# Fitting a minibinder to a carrier domain

The binder covers a largely nonpolar surface of helices and loops, dotted with polar and acidic side chains, on a carrier domain-containing protein from Cystobacterineae. All structures and binding effects described here are computed; none comes from an experiment.

Target sequence: MITMGTQAEKAGAANEVVDKLRQVVLEVLKLDISPRELSGDTNLYELGLESLNVVVLLTSIEKAFDIVIDVEDLSADLFSRWDDLAAFVESKVNGR

Starting binder, 73 residues: PPSEELRIKLKEFKELLIHNRKQMRELYELLQAEGVGPEEAERMMKLLMFFQNLEIYEAAQEIADLEDDDDDQ

Predicted structure:
Amino acid sequence: MITMGTQAEKAGAANEVVDKLRQVVLEVLKLDISPRELSGDTNLYELGLESLNVVVLLTSIEKAFDIVIDVEDLSADLFSRWDDLAAFVESKVNGR
Amino acid sequence: PPSEELRIKLKEFKELLIHNRKQMRELYELLQAEGVGPEEAERMMKLLMFFQNLEIYEAAQEIADLEDDDDDQ
């Protein structure tokens, strides 16, 4: 039986990952917006993500979370929906 | 003759290619200046090329879609 404390800990850890990811993205893209605007269907390409700064973003994510992101894990859609990027990073953090 | 929308997209595509080439040179020069090892440098160049190719693919698809619409009549 999953206890309330265990589920709360997983939800808290997931929120911590997403909050940290928000800070990394805001810093790399030099955005002056509320972190809450990075949510749901937010498309990072519309916020100025491009080929050079996405390299900086990916390496910053790797450093911030101590994970490895392989080119084979990447797709065009990864940065077109915030929820997809967040789920990807959570998956990498949890499966390291 | 191509439509105005198509002409704009072709110009933007040319500018994208010029911009992407400049980005590649800038990253290469940065990696050399920082003394990044050859394996990590190759990895970062591959990441850049992956995302540049996505931009190129999307731009090319928009142009192809416009050309197909123009060819109907």

The binder starts out leaning mainly on its second helix, where Met44, Leu47, Leu48, Phe50, Phe51 and Leu54 make nonpolar contacts and Arg43 pairs with the target's Glu62. Each mutant changes the template, the best binder so far.

## 1. Phe50 to Val

Is the Phe50 to Val mutant predicted to bind more strongly than the template? No, it is about equivalent, and the template stays. In the second helix, phenylalanine touches the target's Val71 and Leu74, while valine reaches only Val71. The large ring appears dispensable.

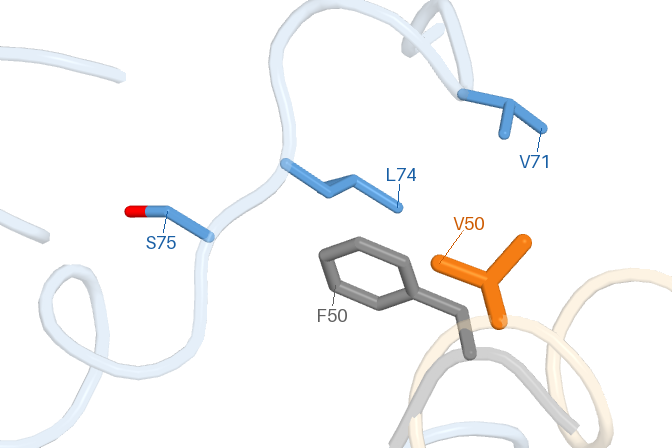
Phe50 to Val beside target Val71 and Leu74, with the old side chain gray, the new one orange and target residues blue. Dashes in these pictures mark polar contacts in a single prediction; the text follows the consensus of the predictions, so the two can differ.

## 2. Arg25 to Lys, Leu48 to Met, Phe50 to Val, Glu58 to Leu

Does this mutant gain or lose predicted affinity? It gains a great deal and becomes the template.

Flexible Met48 keeps leucine's contacts with the target's Ser51 and Val55 and adds Leu52. Val50 meets target Val71 and Leu74, Leu58 grazes target Ala76, and position 25 still has no lasting partner. The binder's unchanged Gln23 now hydrogen-bonds to target Ser51, while its Glu55 stops doing so. Better packing and the newly engaged glutamine may explain the gain, but no single change can be credited.

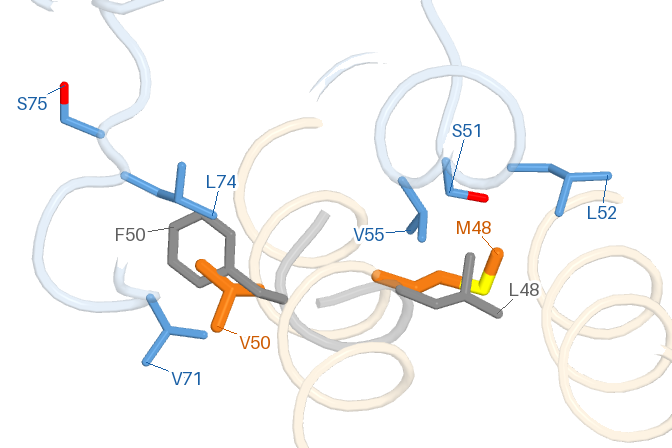
Leu48 to Met and Phe50 to Val, with target Ser51, Leu52, Val55, Val71 and Leu74.

## 3. Asn20 to Gln, Arg43 to Lys, Phe51 to Leu, Glu55 to Asp

Is predicted binding impaired by these changes? Yes, severely, so the template stays.

The mutant cannot be placed reliably on the target. In the template, Phe51 nestles among the target's Tyr45, Leu49, Glu50, Ser51, Val54 and Phe79, Arg43 makes its salt bridge, and Asn20 and Glu55 touch only lightly. Leucine may underfill the ring's space, though the other changes could share the blame.

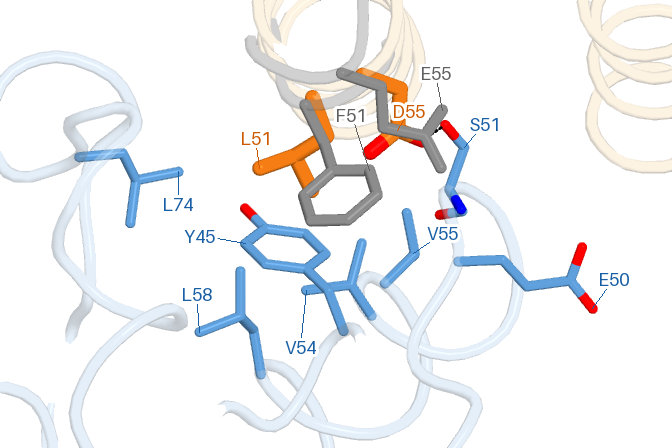
Phe51 to Leu and Glu55 to Asp, with target Tyr45, Glu50, Ser51 and Val54.

## 4. Leu47 to Arg

Would Leu47 to Arg be expected to strengthen the grip? No, it weakens it sharply and is dropped. Arginine gives up leucine's contact with the target's Val71 for a salt bridge to Glu62 and a hydrogen bond to the Ile69 backbone. The binder's Lys46 also loses Val71. These polar bonds probably cannot repay the cost of putting a charge on a nonpolar patch.

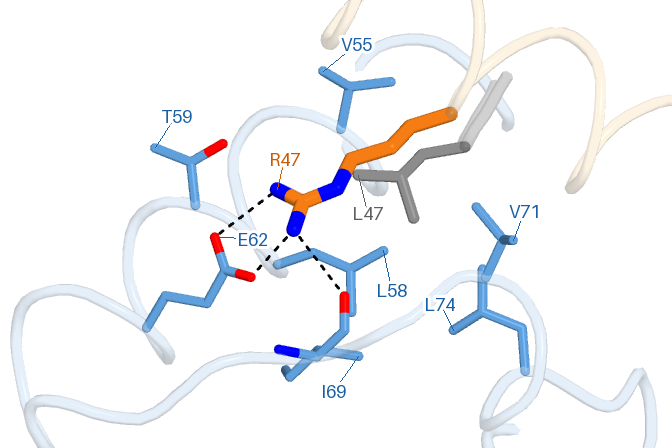
Leu47 to Arg, with target Glu62, Ile69 and Val71.

## 5. His19 to Arg, Glu26 to Ile

For predicted binding, is this pair an upgrade or a downgrade? An upgrade, and it becomes the template. In the first helix, histidine's hydrogen bond to the target's Glu50 becomes an arginine salt bridge. Ile26 only brushes target Leu52, which glutamate lay against. The charge pairing is a plausible cause, although neither change is tested alone.

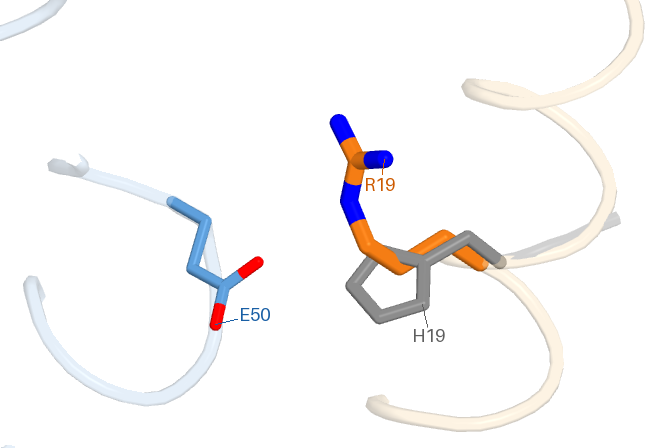
His19 to Arg beside target Glu50.

## 6. Gln23 to Ser, Phe51 to Ile

Is this mutant a stronger binder in the model? No, it is far weaker and is set aside. No dependable complex emerges. The template's Gln23 hydrogen-bonds to the target's Glu50 and Ser51 and to the backbone of Ser51 and Leu52. Serine is probably too short to do the same, and isoleucine lacks Phe51's broad face; either could be costly.

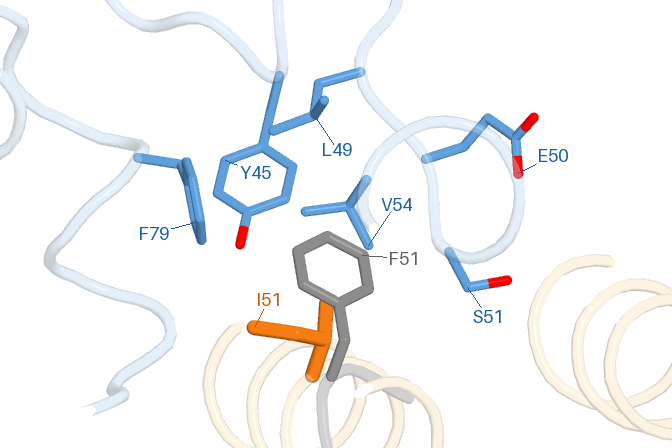
Phe51 to Ile, with target Tyr45, Leu49, Val54 and Phe79.

## 7. Glu39 to Lys

Does Glu39 to Lys raise or lower the computed affinity? It lowers it greatly, and the template stays. Glu39, in the second helix, has no persistent target partner, yet reversing its charge leaves the binder's placement uncertain. The contacts do not explain this.

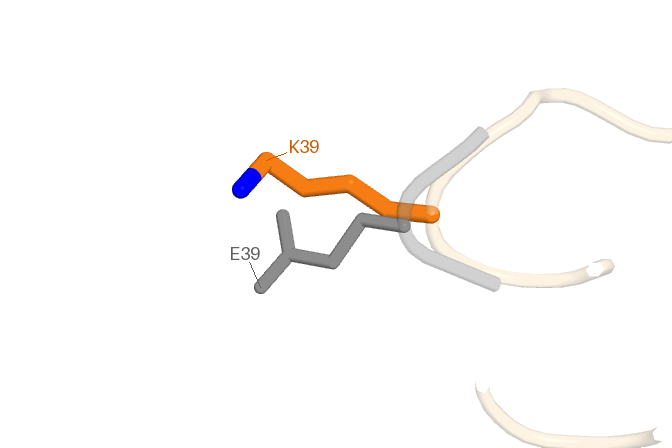
Glu39 to Lys, with no target residue near enough to draw.

## 8. Leu27 to Phe, Arg43 to Glu, Lys46 to Arg, Leu58 to Phe

Is modelled binding impaired here? Yes, heavily, and none of the changes is kept.

There is no trustworthy complex to inspect. Glu43 would put a negative charge where arginine pairs with the target's Glu62. Phenylalanines might also crowd the places where Leu27 meets target Leu52 and Val55, and Leu58 meets target Tyr45 and Ala76. The effect of altering Lys46, beside target Val71, cannot be separated from these.

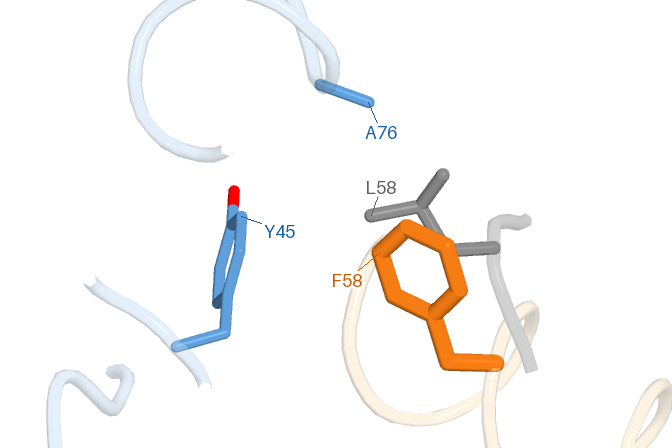
Leu58 to Phe, with target Tyr45 and Ala76.

## 9. Leu27 to Tyr, Gln52 to Asn

Would these changes tighten the predicted hold? No, they loosen it greatly, so the template stands. The model finds no convincing arrangement. Tyrosine may fit the target's Leu52 and Val55 less well than leucine, and shorter asparagine may miss Gln52's hydrogen bond to target Ser51.

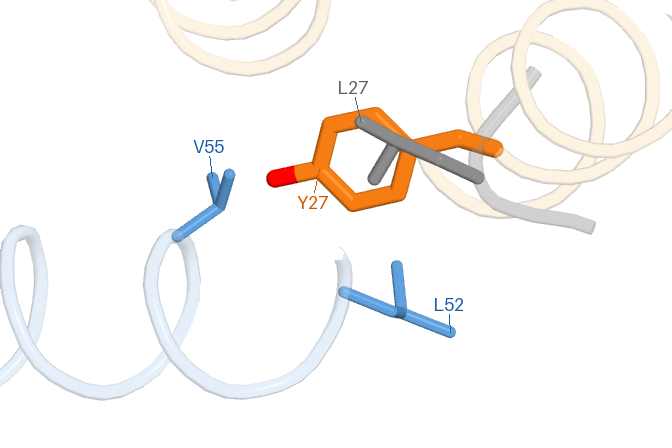
Leu27 to Tyr, with target Leu52 and Val55.

## 10. Leu27 to Asn, Phe51 to Ile

Is this mutant expected to be an upgrade or a downgrade? A steep downgrade, and it is discarded. Its position on the target is unresolved. Asparagine puts a polar group where leucine covers the target's Leu52 and Val55, while isoleucine again removes the ring at 51. Both plausibly cost nonpolar packing.

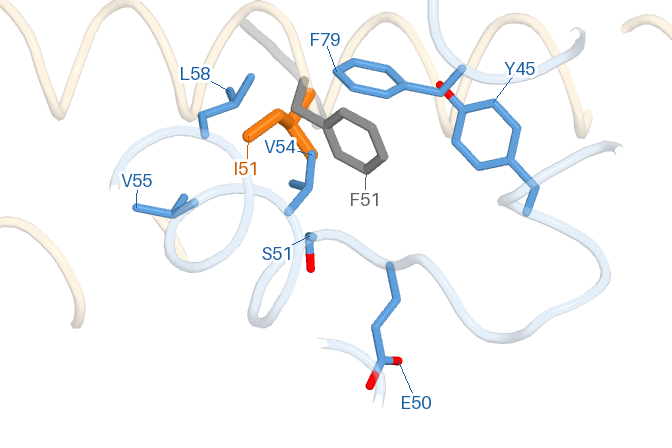
Phe51 to Ile, with target Tyr45, Val54 and Phe79.

## 11. Leu54 to Ile

Is the Leu54 to Ile mutant predicted to be stronger? Yes, and it becomes the template. Both side chains rest on the target's Leu74, Ser75 and Ala76, and the binder's Leu58 actually loses target Tyr45. The contacts therefore leave the gain unexplained; isoleucine's earlier branching may simply fit better.

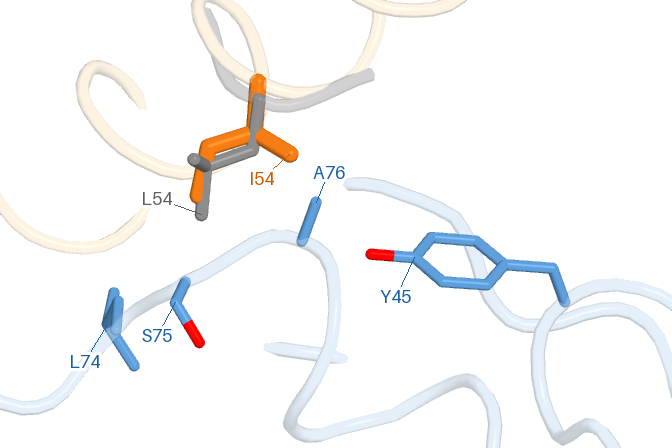
Leu54 to Ile, with target Leu74, Ser75 and Ala76.

## 12. Gly37 to Ser, Glu55 to Gln

Does this mutant gain or lose affinity in the prediction? Neither, so the template stays. Loop position 37 has no regular target contact before or after. Gln55 skims the target's Glu50 and Ser51 as glutamate does, suggesting that this charge matters little. The binder's Leu58 regains target Tyr45 without evident benefit.

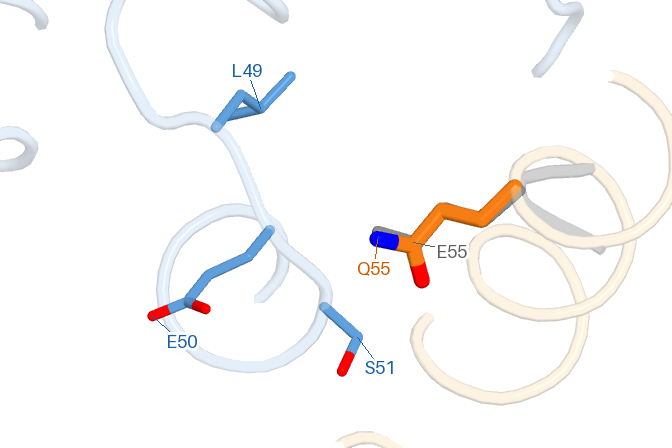
Glu55 to Gln, with target Leu49, Glu50 and Ser51.

## 13. Arg19 to Leu, Gln23 to Ile, Lys46 to Pro, Gln52 to Ile

Is computed binding impaired by this set? Yes, badly, and the template is kept.

The nonpolar replacements remove Arg19's salt bridge and the hydrogen bonds of Gln23 and Gln52 around the target's Glu50 and Ser51. Proline, which loses lysine's slight touch on target Val71, may also distort the second helix. The binder shifts, with its Leu30 and Leu31 taking over from Leu27 on target Leu52. That new packing apparently cannot make up for the losses.

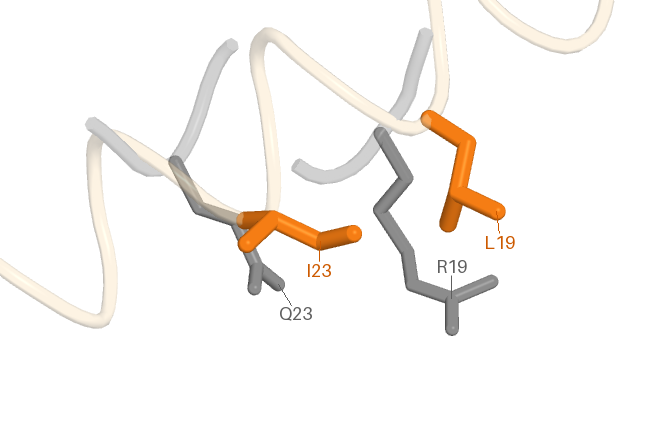
Gln23 to Ile and Arg19 to Leu, with the old binder overlaid on the new placement and no target residue near enough to draw.

## 14. Arg19 to Asn, Leu47 to Val, Val50 to Thr, Glu55 to Tyr

Would this combination firm up the modelled grip? No, it weakens it drastically and is dropped.

No reliable binding geometry is found. Asparagine cannot form the salt bridge to the target's Glu50. Smaller Val47 and more polar Thr50 may cover target Val71 less well, and tyrosine adds bulk near target Ser51. Any of these could contribute.

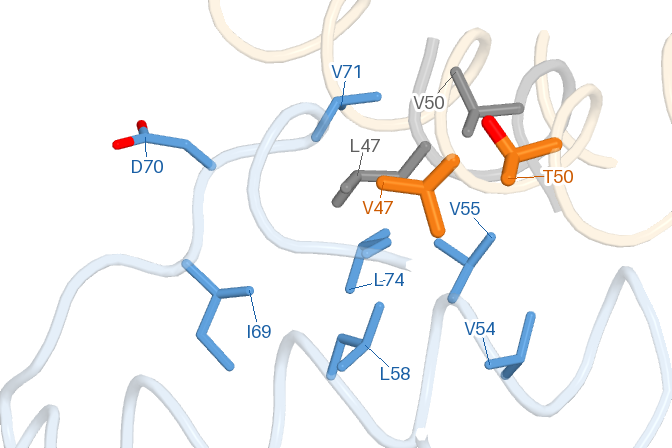
Leu47 to Val and Val50 to Thr, with target Ile69, Val71 and Leu74.

## 15. Gln23 to His, Leu58 to Met

In the prediction, is this pair a step up or down? Neither; it is a sideways move, and the template stays.

Histidine still hydrogen-bonds to the target's Glu50 and Ser51 but loses glutamine's backbone bonds. Met58 keeps target Ala76 and adds Tyr45. The binder's Asn20 gains a hydrogen bond to target Ser51, while its Arg19 loses the salt bridge and its Leu27 leaves target Leu52. Gains and losses seem to cancel.

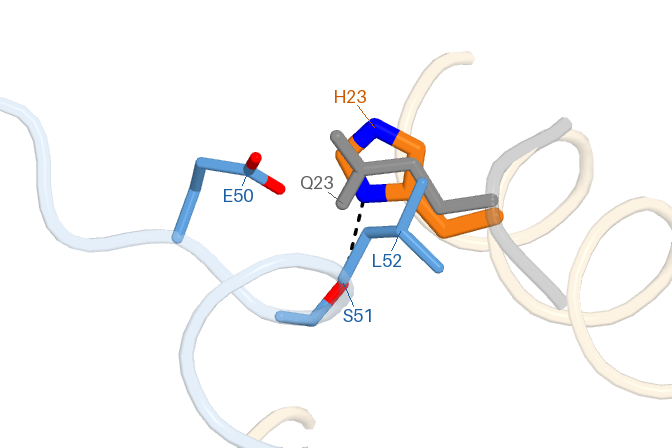
Gln23 to His, with target Glu50, Ser51 and Leu52.

## 16. Leu47 to Arg

Does Leu47 to Arg make the current template a stronger predicted binder? No, a far weaker one, and it is not kept. Arginine again trades the target's Val71 for Glu62 and the Ile69 backbone, now adding a hydrogen bond to Thr59. The binder's Leu27 loses target Val55, and its Met44 loses target Thr59. Once more, polar bonds appear a poor exchange for packing here.

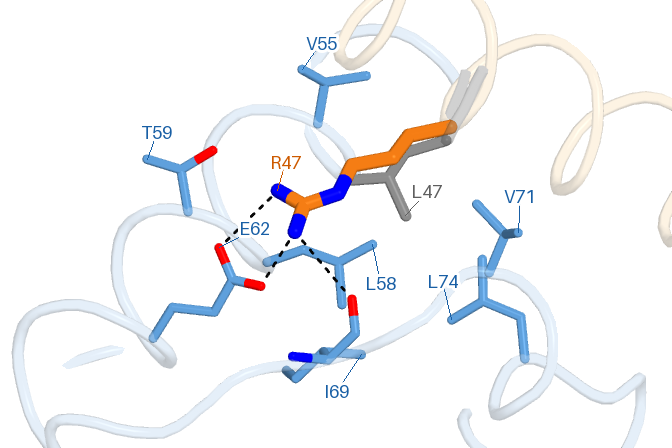
Leu47 to Arg, with target Thr59, Glu62, Ile69 and Val71.

## What this target wants

The best design is mutant 11, which carries Arg19, Lys25, Ile26, Met48, Val50, Ile54 and Leu58. It is predicted to bind far better than the starting binder, through a confidently modelled interface.

Its sequence: PPSEELRIKLKEFKELLIRNRKQMKILYELLQAEGVGPEEAERMMKLMMVFQNIEIYLAAQEIADLEDDDDDQ

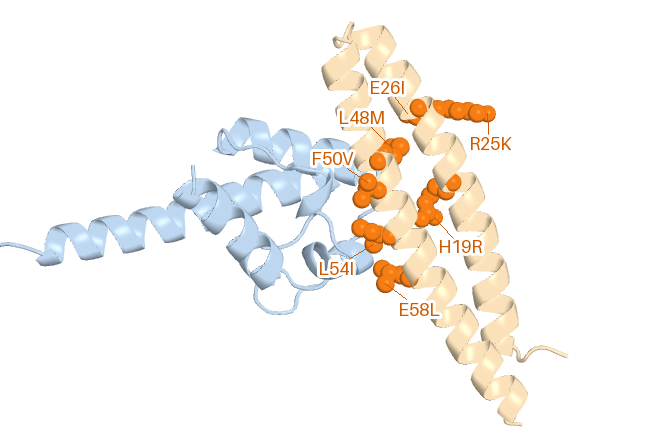
The whole final complex, with the target pale blue, the binder pale orange and side chains that differ from the start as orange spheres.

The predictions favor a nonpolar core. The binder's Leu27, Met44 and Met48 cover the target around Val55, Leu47 and Val50 cover target Val71, and Phe51 lies among target Tyr45, Val54 and Phe79. Isoleucine is preferred to leucine at binder position 54, while leucine or methionine appears acceptable at 58.

Around that core, they favor matched polar partners: Arg19 and Arg43 opposite the target's Glu50 and Glu62, glutamine or perhaps histidine at 23 for target Glu50 and Ser51, and Gln52 for target Ser51.

The clearest changes to avoid are Leu47 to Arg and Glu39 to Lys, each predicted to be very harmful alone. Replacing Phe51 or Leu27, or stripping away the polar partners, also looks risky, though those changes are only tested alongside others.